Biochemist: The target is a tetratricopeptide repeat protein from an unclassified Pseudomonas.

Target sequence: MVCPHFSTAQNVWVYNDLGFYLAEGGRDELALKFYRGVEAVGKRTVLMLNIADSLWRLDRRDEAQRYYSQYRDAMSADGKAQKIPRRVVERSAIQGMKN

Starting minibinder: MEEEIVRYLHRRLRELVAAADDSDGPKRVFDRDGDYLGNIEERVKAYRRITPDELRRILEQVA

Here is the predicted structure of the unmutated complex.
Amino acid sequence: MVCPHFSTAQNVWVYNDLGFYLAEGGRDELALKFYRGVEAVGKRTVLMLNIADSLWRLDRRDEAQRYYSQYRDAMSADGKAQKIPRRVVERSAIQGMKN
Amino acid sequence: MEEEIVRYLHRRLRELVAAADDSDGPKRVFDRDGDYLGNIEERVKAYRRITPDELRRILEQVA
């Protein structure tokens, strides 16, 4: 049960899950509102990917590229470069180069 | 409007709980952070009891 106070600090996983479902349901703008609440208080690596994917689907590619780059950098710094999805590599490199 | 969104989220959470009851639980939103992994059982427990009114209140606070 979510408490009367709606701080995302105590419910980070709920807000991330709801945002993800909203994005899967085609409501990326609303998903971003959930994700931004999490971003303000919590761990950011997986969140950067979720935000980037939603921004990309909304055709906000300059913003998406920055979040894809942040995800890529965080994964590389953590020694997990081999786990970076191909779309992250492509979308962090493409934004801002040719357009 | 928001009631359509509330019904959608509630349905997805019901489906998540049902999938967790049939398997080892949902893994799709987790990463290397221990906080997320340590809350798997609490997340399913919370989602099992969550109501449409609670989802509506969350949506109103976020939107």

Structural biologist: All structures and binding changes here are computed predictions, not measurements.

Biochemist: The first trial is Y8R/Q61I. Binder Y8 rests against target Y21 and G25 and hydrogen-bonds to their backbone, while Q61 has no steady contact. Which way would binding move?

Structural biologist: Sharply downward, by prediction, so the starting design remains the current lead. The variant cannot be placed reliably. Losing the tyrosine's ring and hydrogen bonds is a plausible cause, though Q61I may contribute.

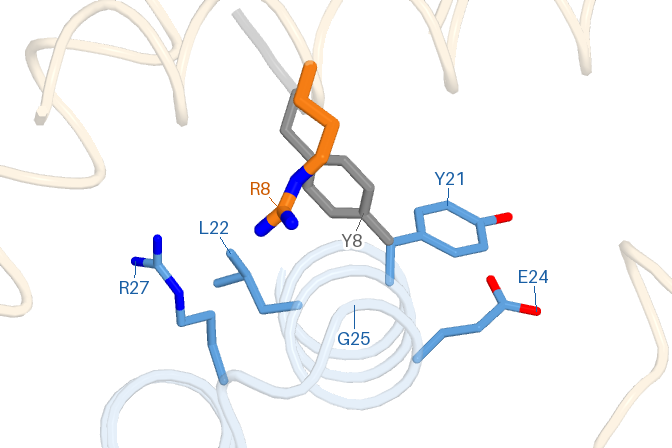
Y8R near target Y21 and G25, with the old side chain gray, the new one orange and target residues blue. Here and below, any dashes link polar atoms that lie close in one sampled model; some don't hold up in repeat predictions, and the text doesn't count them.

Biochemist: R32M/E42Q changes two binder residues without steady target contacts. What does it do to binding?

Structural biologist: It leaves predicted binding about unchanged, and is not kept. M32 meets target V46 and binder I58 reaches target F6, but binder N39 loses target W13, perhaps an even trade.

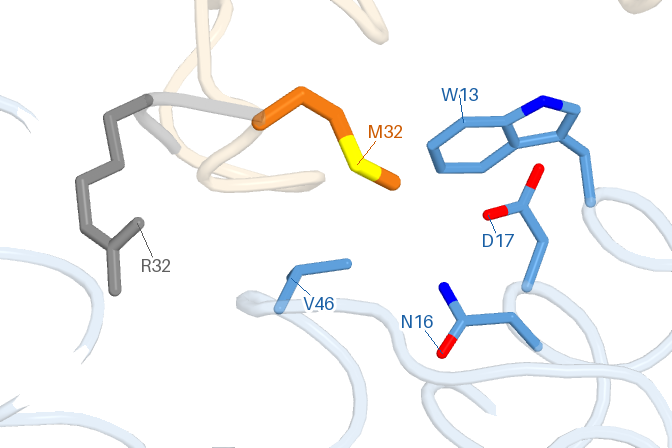
R32M near target W13, N16, D17 and V46.

Biochemist: In D33I/L55F, binder D33 has no steady partner and L55 lies against target L18. Does the fit improve?

Structural biologist: No, predicted binding is far worse, with no trustworthy pose. Phenylalanine may crowd L18, or position 33 may need a polar residue; the pair cannot be separated.

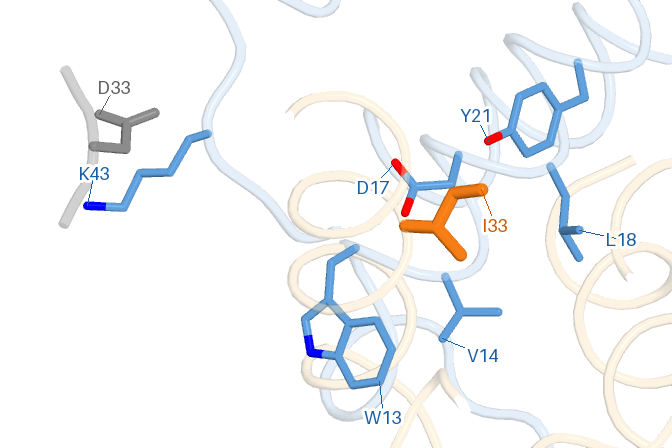
D33I on the earlier pose, near target W13, D17 and Y21.

Biochemist: Binder R43 touches target W13 and forms a salt bridge with D17, while V62 sits against target Y15, K33 and F34. Does R43E/V62E bring stronger binding?

Structural biologist: No, it is predicted to weaken greatly. The salt bridge goes, as do the contacts of position 62 with K33 and binder N39 with W13. One acid near D17 and another against aromatic rings probably both cost something.

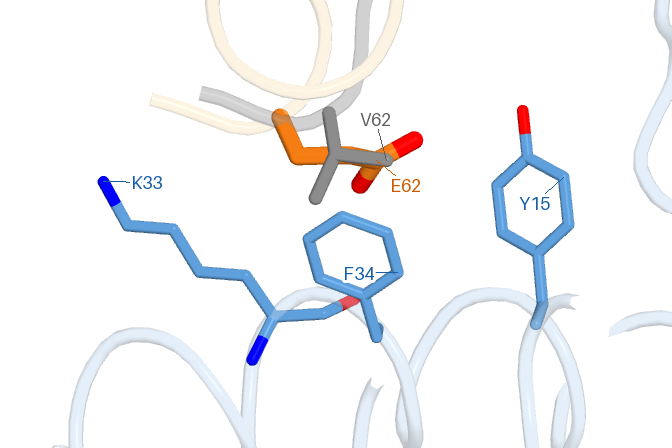
V62E beside target Y15, K33 and F34.

Biochemist: Neither binder residue in D31Y/Q61D has a steady contact beforehand. Is this variant going to bind worse?

Structural biologist: No, about equally in the prediction, so the current lead stays. Y31 finds no partner and D61 only grazes target C3 and Y15, suggesting both are peripheral.

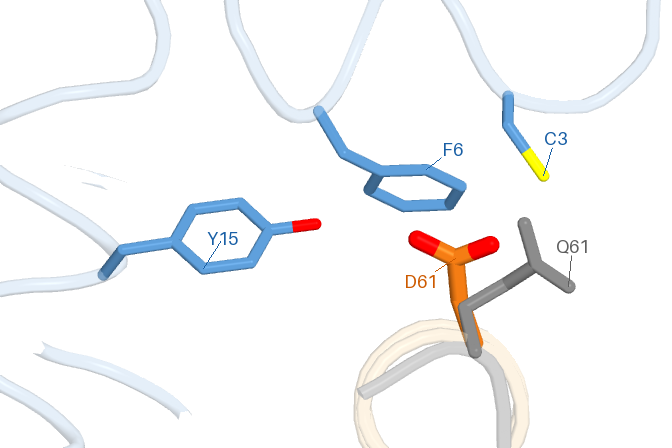
Q61D near target C3, F6 and Y15.

Biochemist: Binder I5 leans on target R27, and R57 has no steady contact. Might I5F/R57P bind more poorly?

Structural biologist: Yes, poorer binding is expected. F5 keeps R27 and adds target L30, but binder I58 loses target L18. Proline may distort the fourth helix, although the phenylalanine is not cleared.

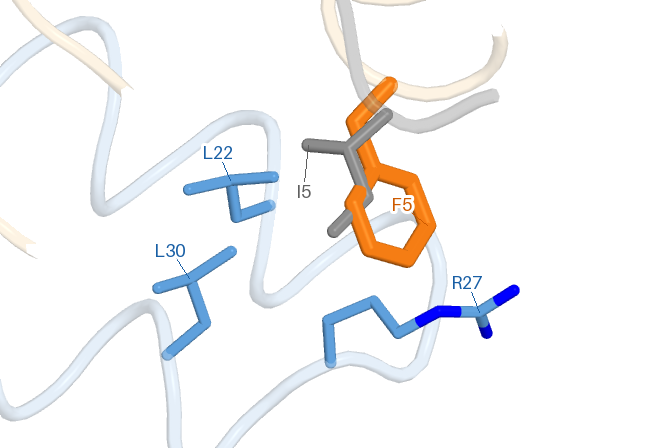
I5F near target L22, R27 and L30.

Biochemist: Suppose the current lead acquires R28W/V29Y, at two positions without steady contacts. Where does binding go?

Structural biologist: Probably nowhere; the prediction stays flat and neither is kept. W28 merely brushes target F20 and E24, and Y29 finds no partner, so the rings seem to bury little.

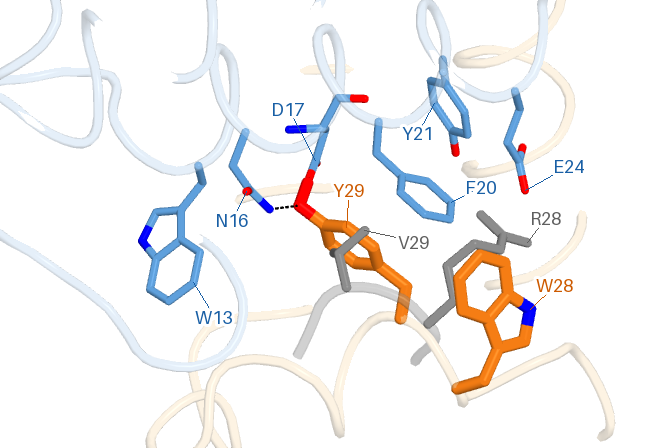
R28W/V29Y near target F20, Y21 and E24.

Biochemist: What does R32K/D33E do, again replacing binder residues with no steady partners?

Structural biologist: It leaves predicted binding much as it was, and the current lead stands. The pose shifts and E33 skims target V46, L49 and Y71. Both charges are preserved, which may explain the tolerance.

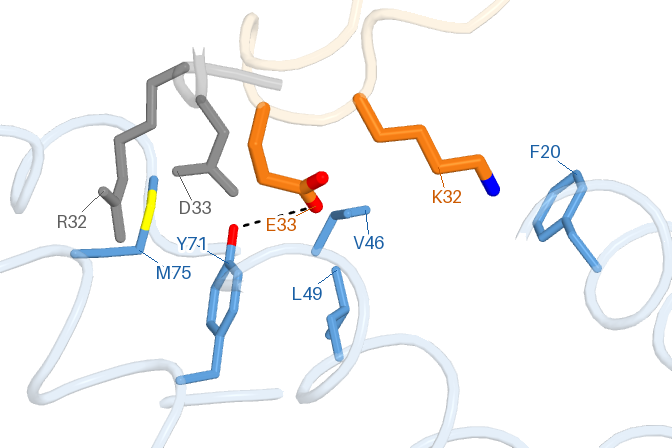
R32K/D33E near target V46, L49 and Y71.

Biochemist: Binder D33 lacks a steady contact, and A63 lightly touches target L30 and K33. Does D33L/A63Q improve complementarity?

Structural biologist: No, predicted binding worsens greatly and the pose becomes uncertain. That echoes the variant carrying D33I, hinting that position 33 dislikes greasy side chains, though neither mutation comes alone.

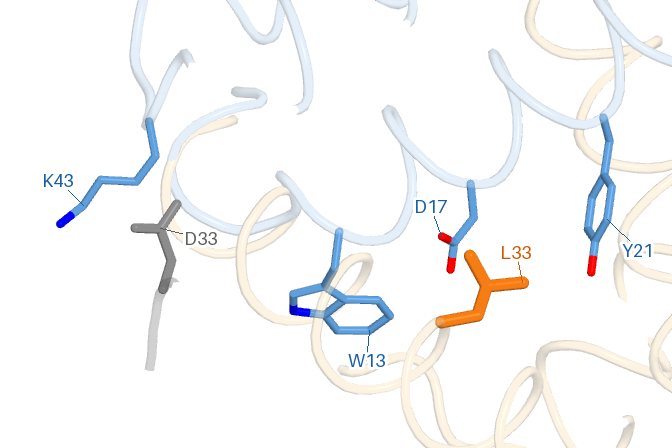
D33L on the earlier pose, near target W13, D17 and Y21.

Biochemist: Binder R12 lies along target Y21 and pairs with E24, while R32 has no steady partner. Does R12K/R32Y strengthen binding?

Structural biologist: No, predicted binding matches the current lead, which stays. Lysine keeps both interactions, so either positive side chain seems to serve. Y32 meets target V46 and binder F30 reaches target D17, F20 and Y21, without evident benefit.

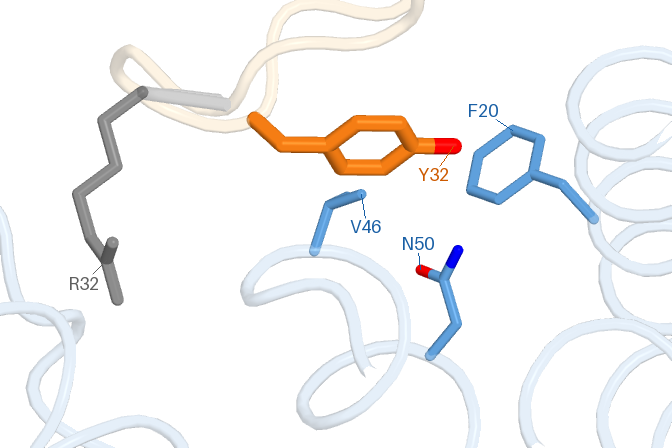
R32Y near target F20, V46 and N50.

Biochemist: Binder E4 grazes target R27, and V62 contacts target Y15, K33 and F34. Is E4R/V62S going to bind worse?

Structural biologist: Yes, it is predicted to. R4 loses R27, and S62 retains only F34. Serine is probably too small and polar for that patch, and repulsion between R4 and R27 could add to the loss.

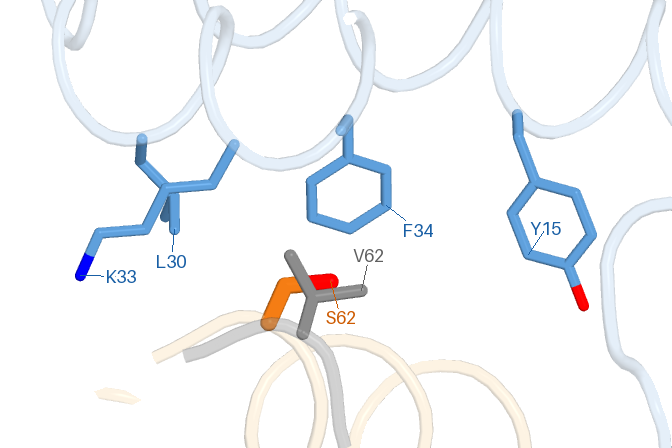
V62S near target Y15, K33 and F34.

Biochemist: Binder R43 engages target W13 and D17, and I58 nestles among target Y15, L18 and F34. Might R43F/I58V bind more poorly?

Structural biologist: Yes, a drop is expected. F43 keeps W13 but cannot form the salt bridge, and the shorter V58 reaches only F34. The pose shifts, and binder L13 leaves target L18 and Y21. Either mutation could be responsible.

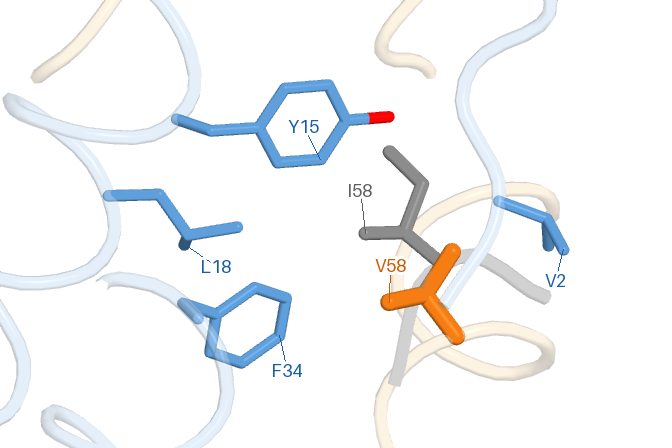
I58V near target Y15, L18 and F34.

Biochemist: Binder R57 has no steady partner, and L59 rests on target F34. Which way does R57N/L59I move binding?

Structural biologist: Most likely it stays flat, so the current lead is retained. I59 touches F34 only lightly, suggesting some latitude in shape there, and N57 remains unengaged.

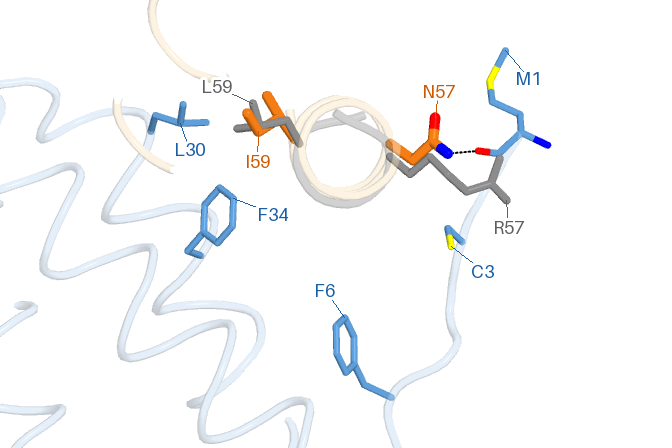
R57N/L59I near target F6, L30 and F34.

Biochemist: Binder L16 just reaches target Y21, while R32 holds no steady contact. What is the effect of L16M/R32L?

Structural biologist: Predicted binding is essentially unchanged, and neither is adopted. M16 brushes target D17 and Y21, and L32 brushes V46, probably too lightly to matter.

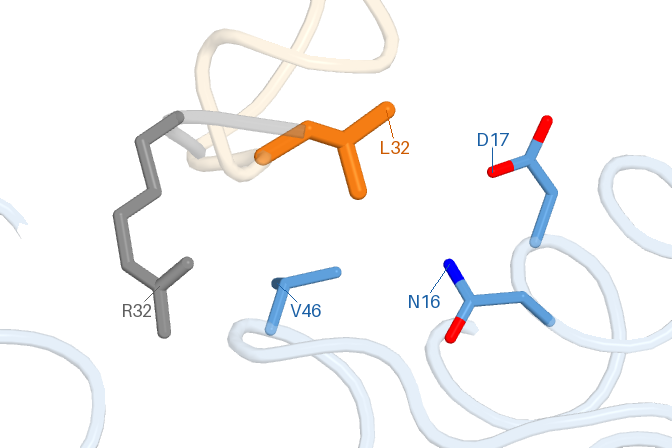
R32L near target N16, D17 and V46.

Biochemist: E2L/D33R replaces two binder acids that lack steady contacts. Does complementarity improve?

Structural biologist: Yes, predicted binding improves, and this becomes the current lead. R33 forms a salt bridge with target D17 and lies against F20. The pose shifts, bringing binder D35 to target V46 and binder Y36 to target M75. L2 has no steady partner, so the arginine is the likelier cause: it supplies a complementary charge that aspartate, glutamate, isoleucine and leucine cannot.

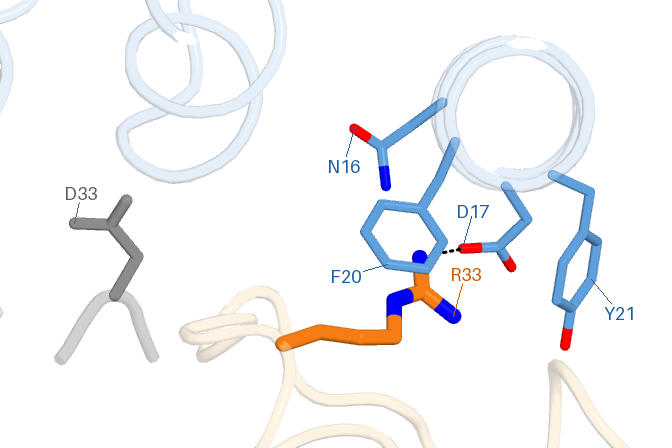
D33R near target D17, F20 and Y21.

Biochemist: Binder D35 now hydrogen-bonds to target N16 and touches V46, while sitting near the like charge of D17. E54 has no steady contact. Does D35V/E54T give stronger binding?

Structural biologist: No, predicted binding weakens, and both are dropped. V35 loses those contacts, and T54 only skims target C3. Binder R33 also loses its salt bridge, and Y36 leaves target M75 and K83. The aspartate may hold this loop in place, outweighing any repulsion.

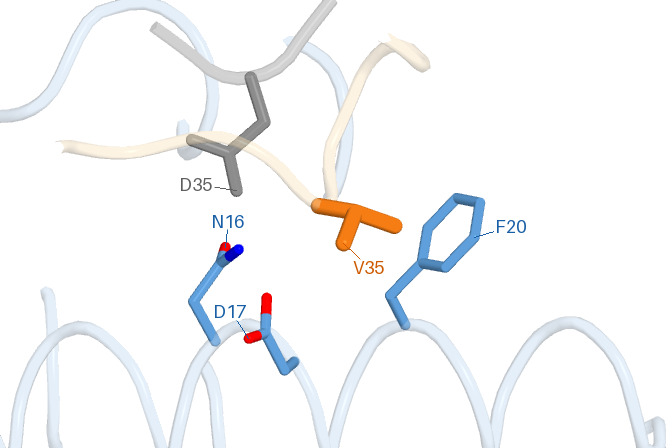
D35V near target N16, D17 and F20.

Biochemist: Binder R32 has no steady partner, and A63 grazes target L30. Is R32M/A63Q going to bind worse?

Structural biologist: No, it is predicted to bind better and becomes the current lead. M32 has no steady contact, Q63 still only grazes L30, and binder A46 now meets target W13. These contacts do not clearly explain the gain. Both mutations appear earlier in pairs that bring no benefit, so context seems to matter.

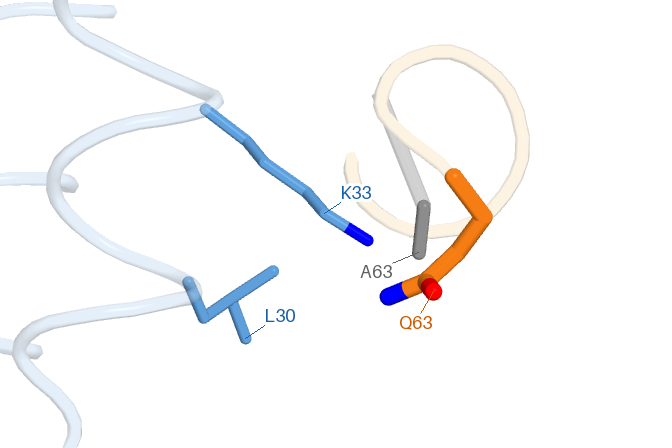
A63Q near target L30 and K33.

Biochemist: Which design comes out best overall?

Structural biologist: That last one, carrying E2L/R32M/D33R/A63Q. It has a confidently modelled interface and is predicted to bind better than the start.

Final sequence: MLEEIVRYLHRRLRELVAAADDSDGPKRVFDMRGDYLGNIEERVKAYRRITPDELRRILEQVQ

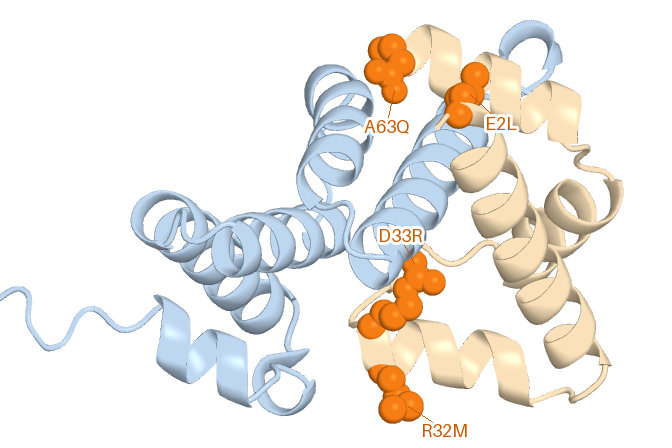
The final complex, with the target pale blue, the binder pale orange and the side chains that differ from the start as orange spheres.

Biochemist: What does this target want from a binder?

Structural biologist: The predictions favor hydrophobic cover for target Y15, L18, L22 and F34, supplied by binder L9, L13, L55, I58, L59 and V62. They favor keeping binder Y8 against target Y21 and G25, with arginine or lysine at 12 facing target E24. Target D17 appears to want positive and hydrogen-bonding partners, here binder R33, R43 and Y47. Binder D35 hydrogen-bonds to target N16, and binder L37, R43, A46 and Y47 help cover target W13.

Since every mutation is paired, the cautions are inferences. The predictions argue against acidic or small polar residues at binder position 62, a shorter side chain at 58, extra bulk at 55 and proline in the fourth helix. They also disfavor greasy residues at 33 or 35 and giving up the positive charge at 43. Large rings added at the rim bring no predicted gain.